Substitutions in a minibinder against ribosomal protein uS15

The target is the bacterial small ribosomal subunit protein uS15.

Target sequence: MITTEERKTAFEPFKQHKTDTGSTPVQISILTQRINHLAKHLETNKKDHSSRLGLLKLVGQRRRLLNFLNQTNEKQYKKVLSELKLRK

Starting minibinder sequence: SEKYEELLAKVGDRYVDLQISEDASEKYLAEAQELMDEITDLYALMLVRLNNGEDIEKLAKKFLKKVARLEKLMAKEEKARAAKKAARNQ

In silico complex, binder last:
Amino acid sequence: MITTEERKTAFEPFKQHKTDTGSTPVQISILTQRINHLAKHLETNKKDHSSRLGLLKLVGQRRRLLNFLNQTNEKQYKKVLSELKLRK
Amino acid sequence: SEKYEELLAKVGDRYVDLQISEDASEKYLAEAQELMDEITDLYALMLVRLNNGEDIEKLAKKFLKKVARLEKLMAKEEKARAAKKAARNQ
Repeated sequence: MITTEERKTAFEPFKQHKTDTGSTPVQISILTQRINHLAKHLETNKKDHSSRLGLLKLVGQRRRLLNFLNQTNEKQYKKVLSELKLRK
Repeated sequence: SEKYEELLAKVGDRYVDLQISEDASEKYLAEAQELMDEITDLYALMLVRLNNGEDIEKLAKKFLKKVARLEKLMAKEEKARAAKKAARNQ
């Protein structure tokens, strides 16, 4: 059983909203690439708990950035969605 | 794909909040982690199959069922923690 402190350390980066110097659309594109890479990696490495947590983190981060873009620049938001071809 | 991603992100955020709490039940933490792991694996496989132009309907049904189970588990834990917090303030 991992301790509360170990759990907090493992999940701590999850709660931080990391904003690089790149524009929001660029950050969303980078996250999308990482998400697709991790999903492919996990298909053959299901025991990789670190990568599984990483996928969850990246999906949450991208959603938060997309929501932010939708609130601040709807035109860019629609453009980003179209260019990323986020499938239903 | 977009609705499954949105659901995963919401469930994931809620799950993490409960996993880092000091009031956590050990039984809950283990059960929630197992469900979240299964949900995440299903989502990852769904993404790979979508990228290959493959059908995901069977996987999506499993994903939604597991999410519903985790949501029930999380709701129960949240209620239990609220009761503990109220008692501690007395």

Every structure and every effect on binding described here comes from computation, not from experiment.

The first variant makes the substitution L47→R in the starting design, which serves as the parent until a variant outranks it. L47, in the binder's second helix, rests against target A39. Predicted affinity falls sharply, and the parent is kept. The variant cannot be placed on the target with confidence, so its contacts are unknown, but a charged side chain probably suits this small nonpolar patch poorly.

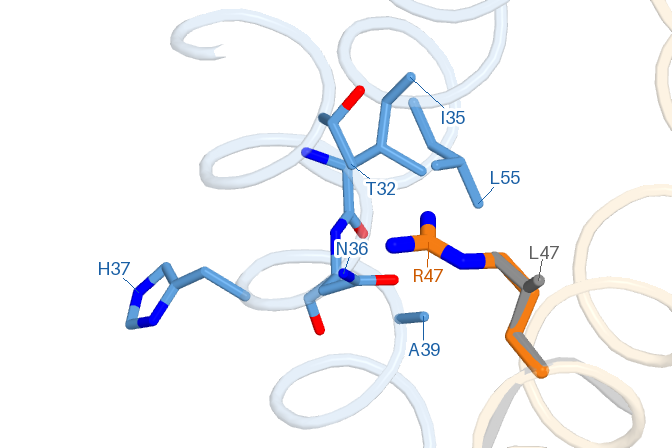
L47→R laid onto the parent's pose, with the old side chain gray, the new one orange, and target residues including I35, N36 and A39 blue. Each close-up shows one of several predicted models, with close polar atoms joined by dashes; the text follows the consensus of the predictions, so the two can differ.

D41→N + L50→S alters the same helix, where D41 forms a salt bridge with target R52 and L50 has no consistent partner. The pair is expected to enhance affinity, and this variant becomes the parent. N41 hydrogen bonds to the backbone of target K46, while S50 only grazes target K88. An amide can donate a hydrogen bond where a carboxylate cannot, which may help, but neither substitution can be credited alone.

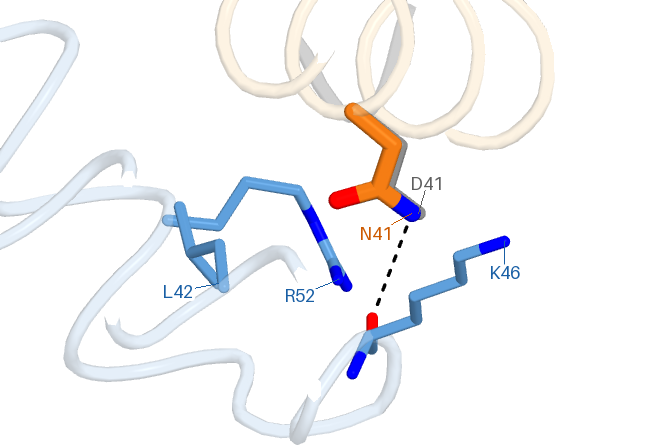
D41→N beside target L42, K46 and R52.

In the first helix, L8→F replaces a leucine lying against target L56 and V59. Predicted binding is stronger, and F8 is carried forward. The ring meets the same residues and probably covers their hydrophobic surface more fully. Elsewhere, binder N41 gains packing against target K46, and binder L47 loses a contact with target I35.

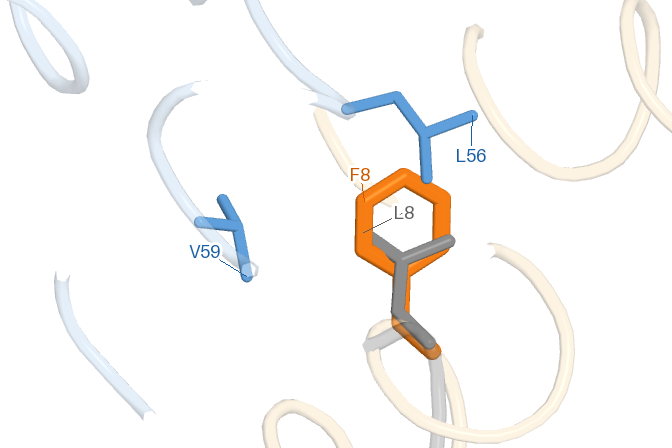
L8→F with target L56 and V59, the old binder laid onto the new pose.

K10→R + L47→Y changes a first-helix lysine that brushes target R63, along with the leucine on target A39. Predicted affinity is about the same, so the parent stays. R10 finds no lasting contact. Y47 spreads over target I35, N36 and A39 and hydrogen bonds to N36, but binder N51 loses its own bond to that residue, perhaps an even trade. Position 47 seems able to hold a large uncharged side chain.

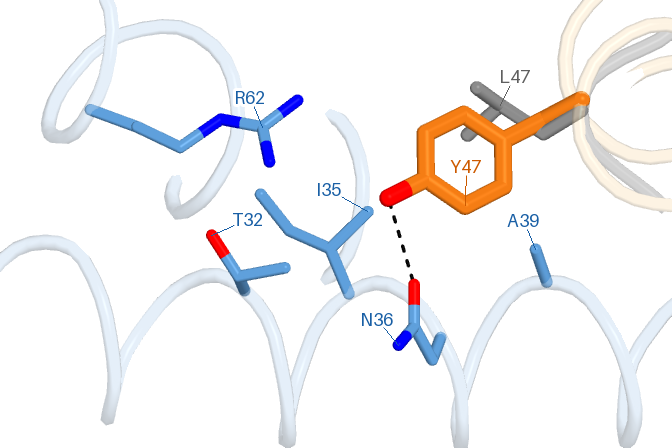
L47→Y among target residues including I35, N36 and A39.

A9→V enlarges a first-helix alanine that touches target R63. Predicted binding is essentially unchanged, and the variant is set aside. V9 reaches target V59 and G60 as well as R63, binder E2 and E5 gain salt bridges to target R63, and binder Y43 meets target V59. The contacts do not explain why these additions bring no clear benefit.

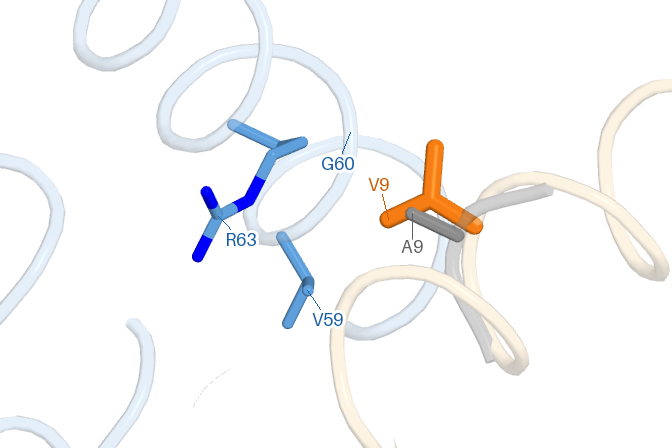
A9→V facing target V59, G60 and R63.

T40→E + N51→D puts acids in the second helix, where T40 lies against target R52 and N51 hydrogen bonds to target N36. Predicted binding is far weaker, and neither is kept. The binder adopts a different pose, with E40 salt bridged to target R52, and D51 to target R62 and R63 while its backbone bonds to that of target R87. One or both charges may be incompatible with the original arrangement, a cost the new salt bridges apparently cannot repay.

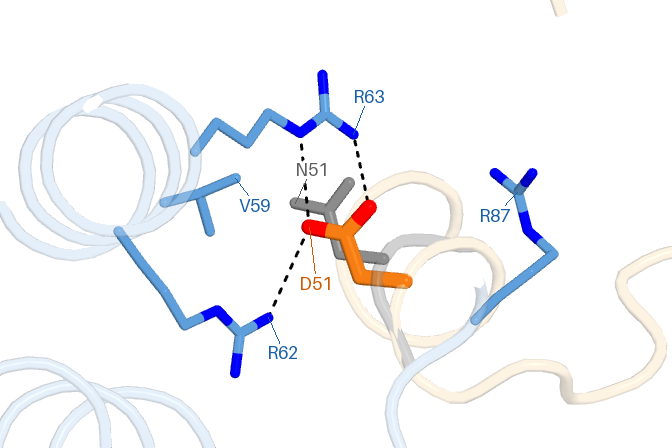
N51→D with target V59, R62, R63 and R87, the old binder laid onto the new pose.

In E26→Q + N51→K, the second helix gives up a glutamate touching target M1 and the asparagine bonded to target N36. Predicted affinity holds level, and the parent remains. Q26 has no stable partner, and K51 only skims target N36, R87 and K88. Neither original contact appears essential.

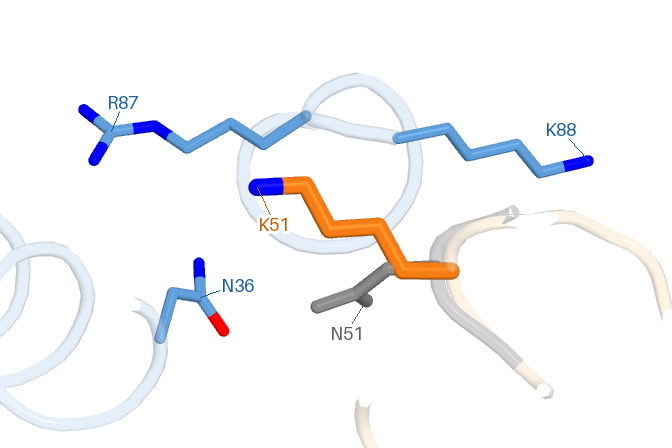
N51→K near target N36, R87 and K88.

E22→L lies in the loop between the binder's first two helices, where the glutamate forms a salt bridge with target K8. The substitution is expected to reduce affinity greatly and is dropped. No reliable bound arrangement emerges. Losing the charge pair might matter in this parent, but without trustworthy contacts the size of the effect is unexplained.

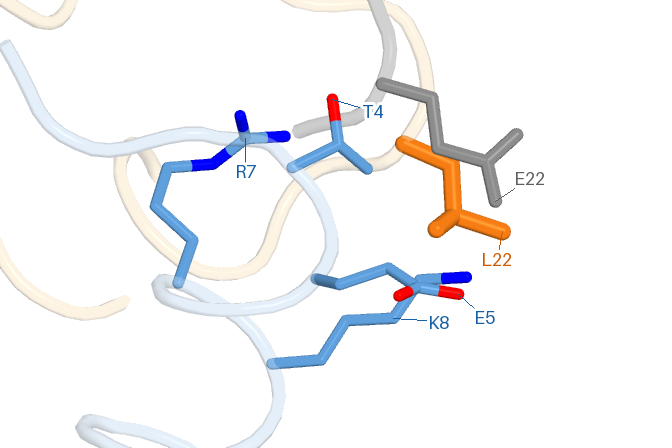
E22→L with target T4, E5, R7 and K8.

M36→I exchanges a second-helix methionine that makes only glancing contact with target L56. There is no appreciable change in predicted affinity, and M36 stays. Isoleucine touches L56 just as lightly, suggesting that either nonpolar side chain can serve here.

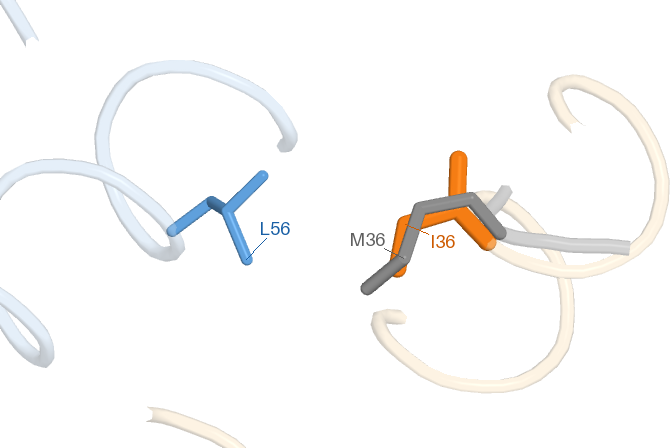
M36→I next to target L56.

G12→V adds a side chain to the first helix, at a glycine that scarcely reaches target L56. Predicted binding is comparable to that of the parent, which is retained. V12 settles against L56, and binder E2 gains a salt bridge to target R63, packing with L81 and a backbone hydrogen bond with L86. Binder E5, however, loses its salt bridge to target R62, so gains and losses may cancel.

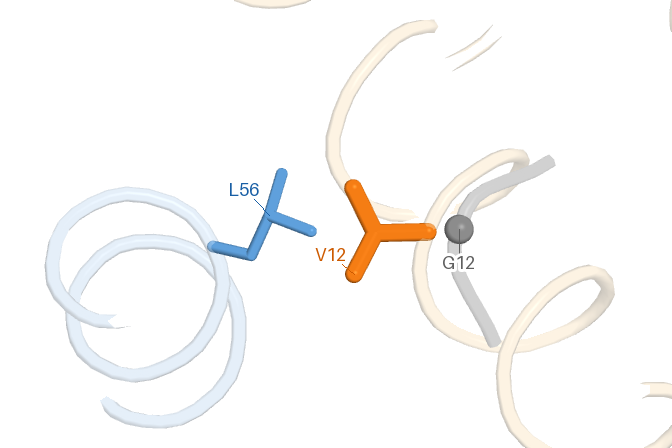
G12→V alongside target L56.

F8→A + A9→M redistributes bulk between binder neighbors: F8 covers target L56 and V59, and A9 touches target R63. Predicted affinity falls steeply, and the variant is discarded. It has no dependable pose. Removing the ring plausibly strips away hydrophobic packing, and methionine may crowd the target helix, but the two effects cannot be separated.

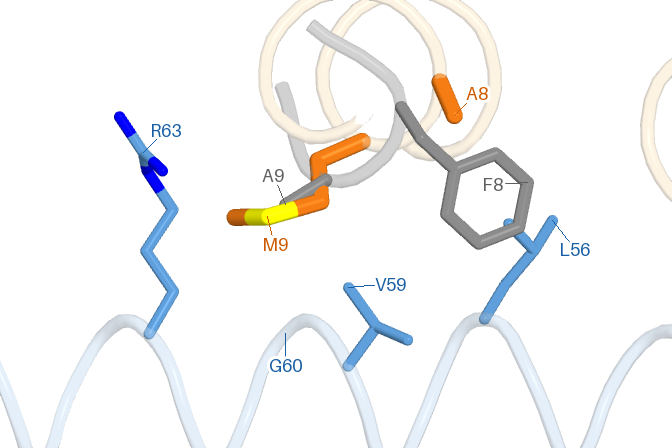
F8→A + A9→M opposite target L56, V59, G60 and R63.

Q33→Y + A44→E alters the second helix, where Q33 lightly touches target H49 and A44 nestles against target A39 and L42. Much weaker binding is predicted, so the parent stands. Again the complex is too uncertain to yield contacts. Forcing a longer, charged side chain into alanine's nonpolar niche is a likely cause, although the tyrosine could contribute.

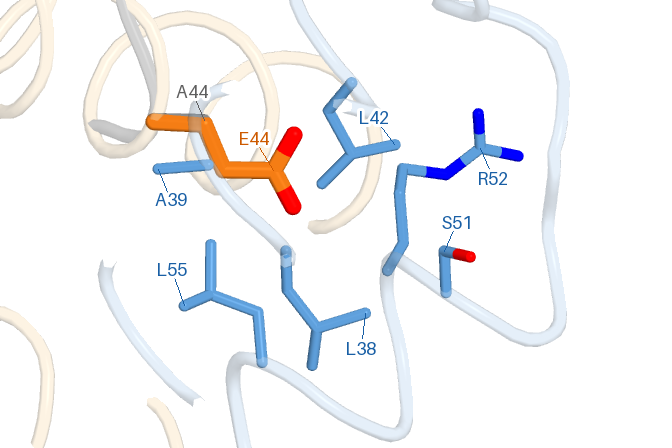
A44→E laid onto the parent's pose, among target residues including A39, L42, R52 and L55.

A9→V + T40→I places branched hydrophobic residues at the alanine touching target R63 and the threonine touching target R52. Predicted affinity rises, and both substitutions pass into the new parent. V9 contacts target V59, G60 and R63, and the added contacts of binder E2, E5 and Y43 seen with A9→V alone return. I40 extends across target R52, L55 and L56. Because A9→V by itself makes no difference to the same parent, the gain points to I40, alone or in concert with V9. Replacing a hydroxyl with hydrocarbon probably suits the target's leucines.

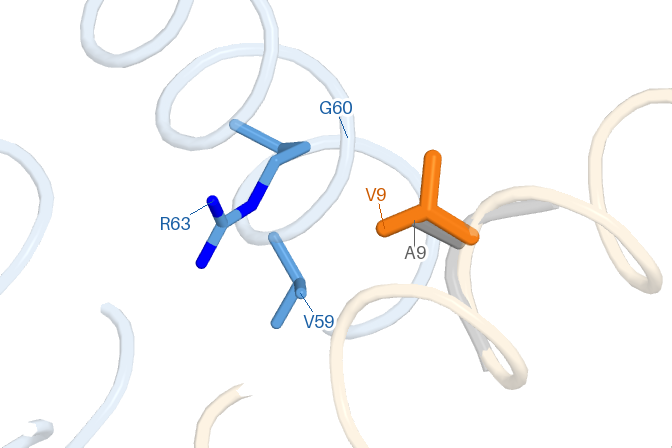
A9→V in the paired variant, with target V59, G60 and R63.

D13→Y + M36→R replaces a first-helix aspartate at the fringe of target R64 and the methionine that now rests on target L56. The combination is expected to reduce affinity and is not adopted. Y13 lies against L56, R36 merely grazes target L53, and binder I40 loses its contact with L56. One possible reason is that arginine is poorly accommodated beside the leucines of an already basic target.

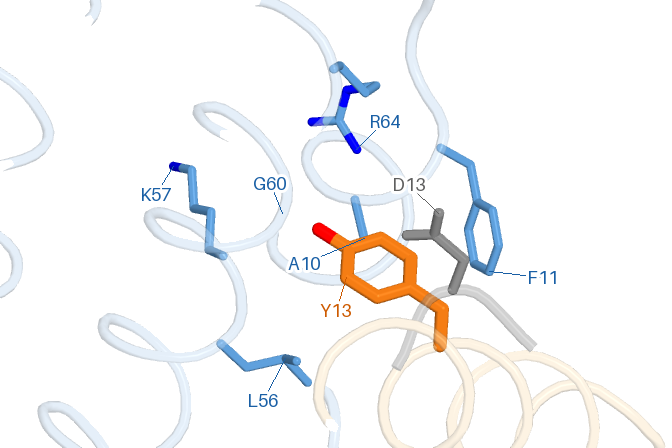
D13→Y with target residues including L56, K57, G60 and R64.

L45→D + K66→H changes a second-helix leucine in contact with target E43 and a third-helix lysine with no regular target contact. Predicted affinity hardly moves, leaving the parent in place. D45 forms a salt bridge with target K46, and H66 remains unengaged. A charge pair may substitute adequately for the leucine's packing.

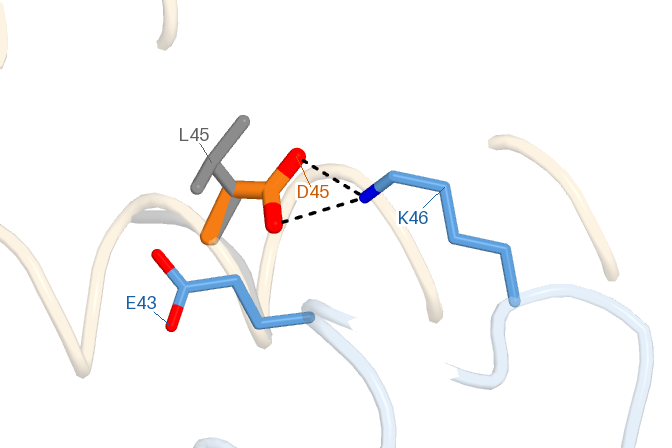
L45→D beside target E43 and K46.

In E22→L + L29→A, the loop glutamate being replaced pairs with target K8 but also sits near the like charge of target E5, while second-helix L29 leans on target R7. Predicted binding is about as strong as before, and the parent is unchanged. L22 brushes target T4, and A29 still contacts R7. The salt bridge to K8 therefore seems dispensable here. The contrast with E22→L alone could reflect either the newer parent or the accompanying alanine.

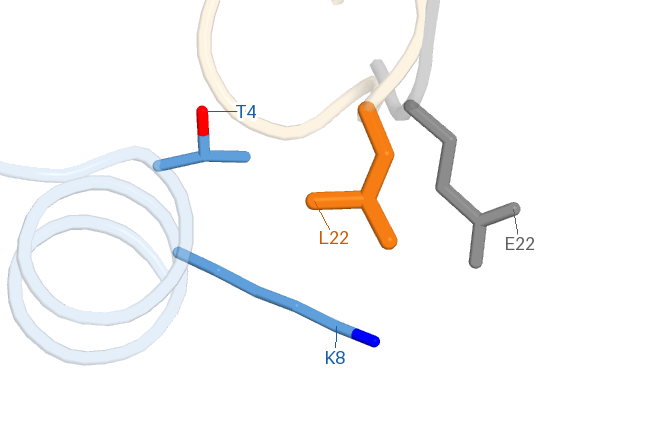
E22→L near target T4 and K8.

D13→Y + Y15→G adds one ring to the first helix and removes another. D13 is in marginal contact with target R64, and Y15 lies against target F11. No real shift in affinity is predicted, and neither is carried forward. Y13 packs against target L56 and G60 and hydrogen bonds to R64 and the K57 backbone. G15 loses touch with the target, and binder M36 and I40 both leave L56. The tyrosine's contacts may offset these losses. This also casts suspicion on M36→R in the earlier pairing, though Y13 sits differently there.

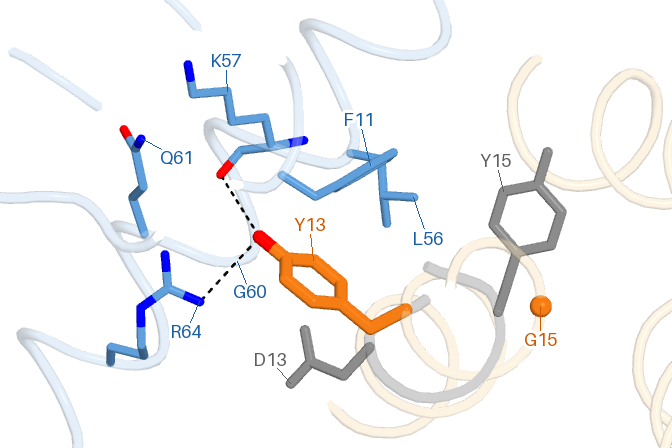
D13→Y + Y15→G with target residues including F11, L56, K57, G60 and R64.

I20→V + E26→Q shortens a first-helix isoleucine that contacts target K8 and F11, and neutralizes a glutamate with no fixed partner in this parent. Predicted affinity is similar, so the parent is kept. Neither new residue holds a contact with the target, which suggests that the packing of I20 contributes little.

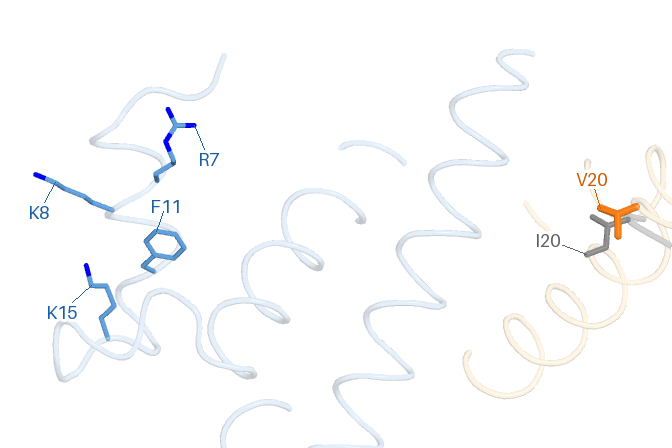
I20→V with target R7, K8, F11 and K15.

E6→R + I40→V reverses the charge of a first-helix residue lying against target R63 and trims the isoleucine spanning target R52, L55 and L56. The pair leaves predicted binding much as it was and is not taken up. R6 sits close to the like charge of R63, and V40 keeps R52 and L55 but no longer reaches L56. A smaller branched hydrophobic residue seems sufficient at position 40, and flexible arginines may ease their repulsion by turning toward solvent.

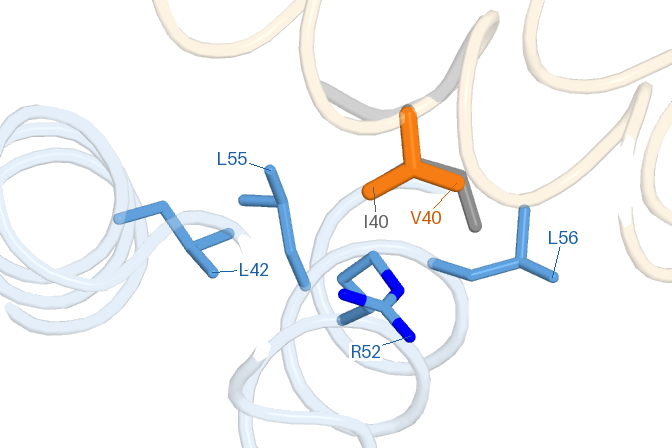
I40→V among target L42, R52, L55 and L56.

The best design overall carries L8→F + A9→V + T40→I + D41→N + L50→S. Its predicted binding is far stronger than that of the starting design, and its interface is modelled with confidence.

Final sequence: SEKYEELFVKVGDRYVDLQISEDASEKYLAEAQELMDEIINLYALMLVRSNNGEDIEKLAKKFLKKVARLEKLMAKEEKARAAKKAARNQ

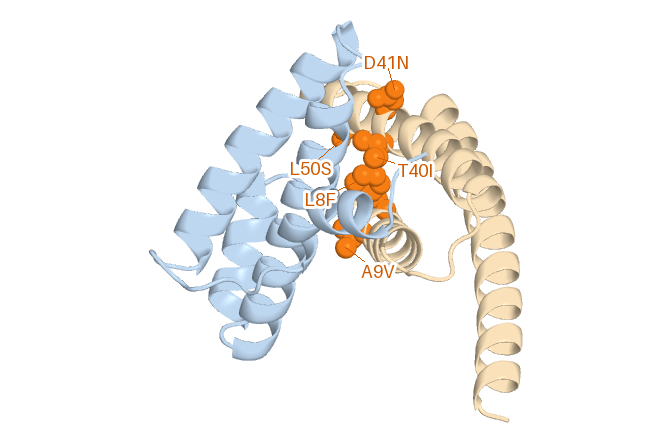
The whole final complex, with the target pale blue, the binder pale orange and the side chains that differ from the start as orange spheres.

The predictions favor a binder that covers the target's hydrophobic stretch at L55, L56 and V59 from its first two helices. That means an aromatic ring at binder position 8 and a branched nonpolar residue at 40, accompanied by valine at 9. Around this patch, binder acids meet target arginines: E2 pairs with R63, E5 with R62 and R63, and D37 with R52. Asparagine at binder position 41, favored together with serine at 50, bonds to the backbone of the target's K46 loop. Near target A39 and L42, the predictions are most consistent with a small nonpolar residue at binder position 44 and an uncharged one, leucine or tyrosine, at 47.

The predictions disfavor arginine at binder position 47, as well as the combinations that put charge at 36, 40 or 44 or trade the ring at 8 for bulk at 9. Glutamate is the safer choice at 22, where the effect of leucine depends on context. Binder positions 6, 10, 20, 26 and 45 tolerate the changes tried. Added contacts alone do not ensure higher predicted affinity, which seems to depend more on keeping the nonpolar patches well covered and the charges at their rims.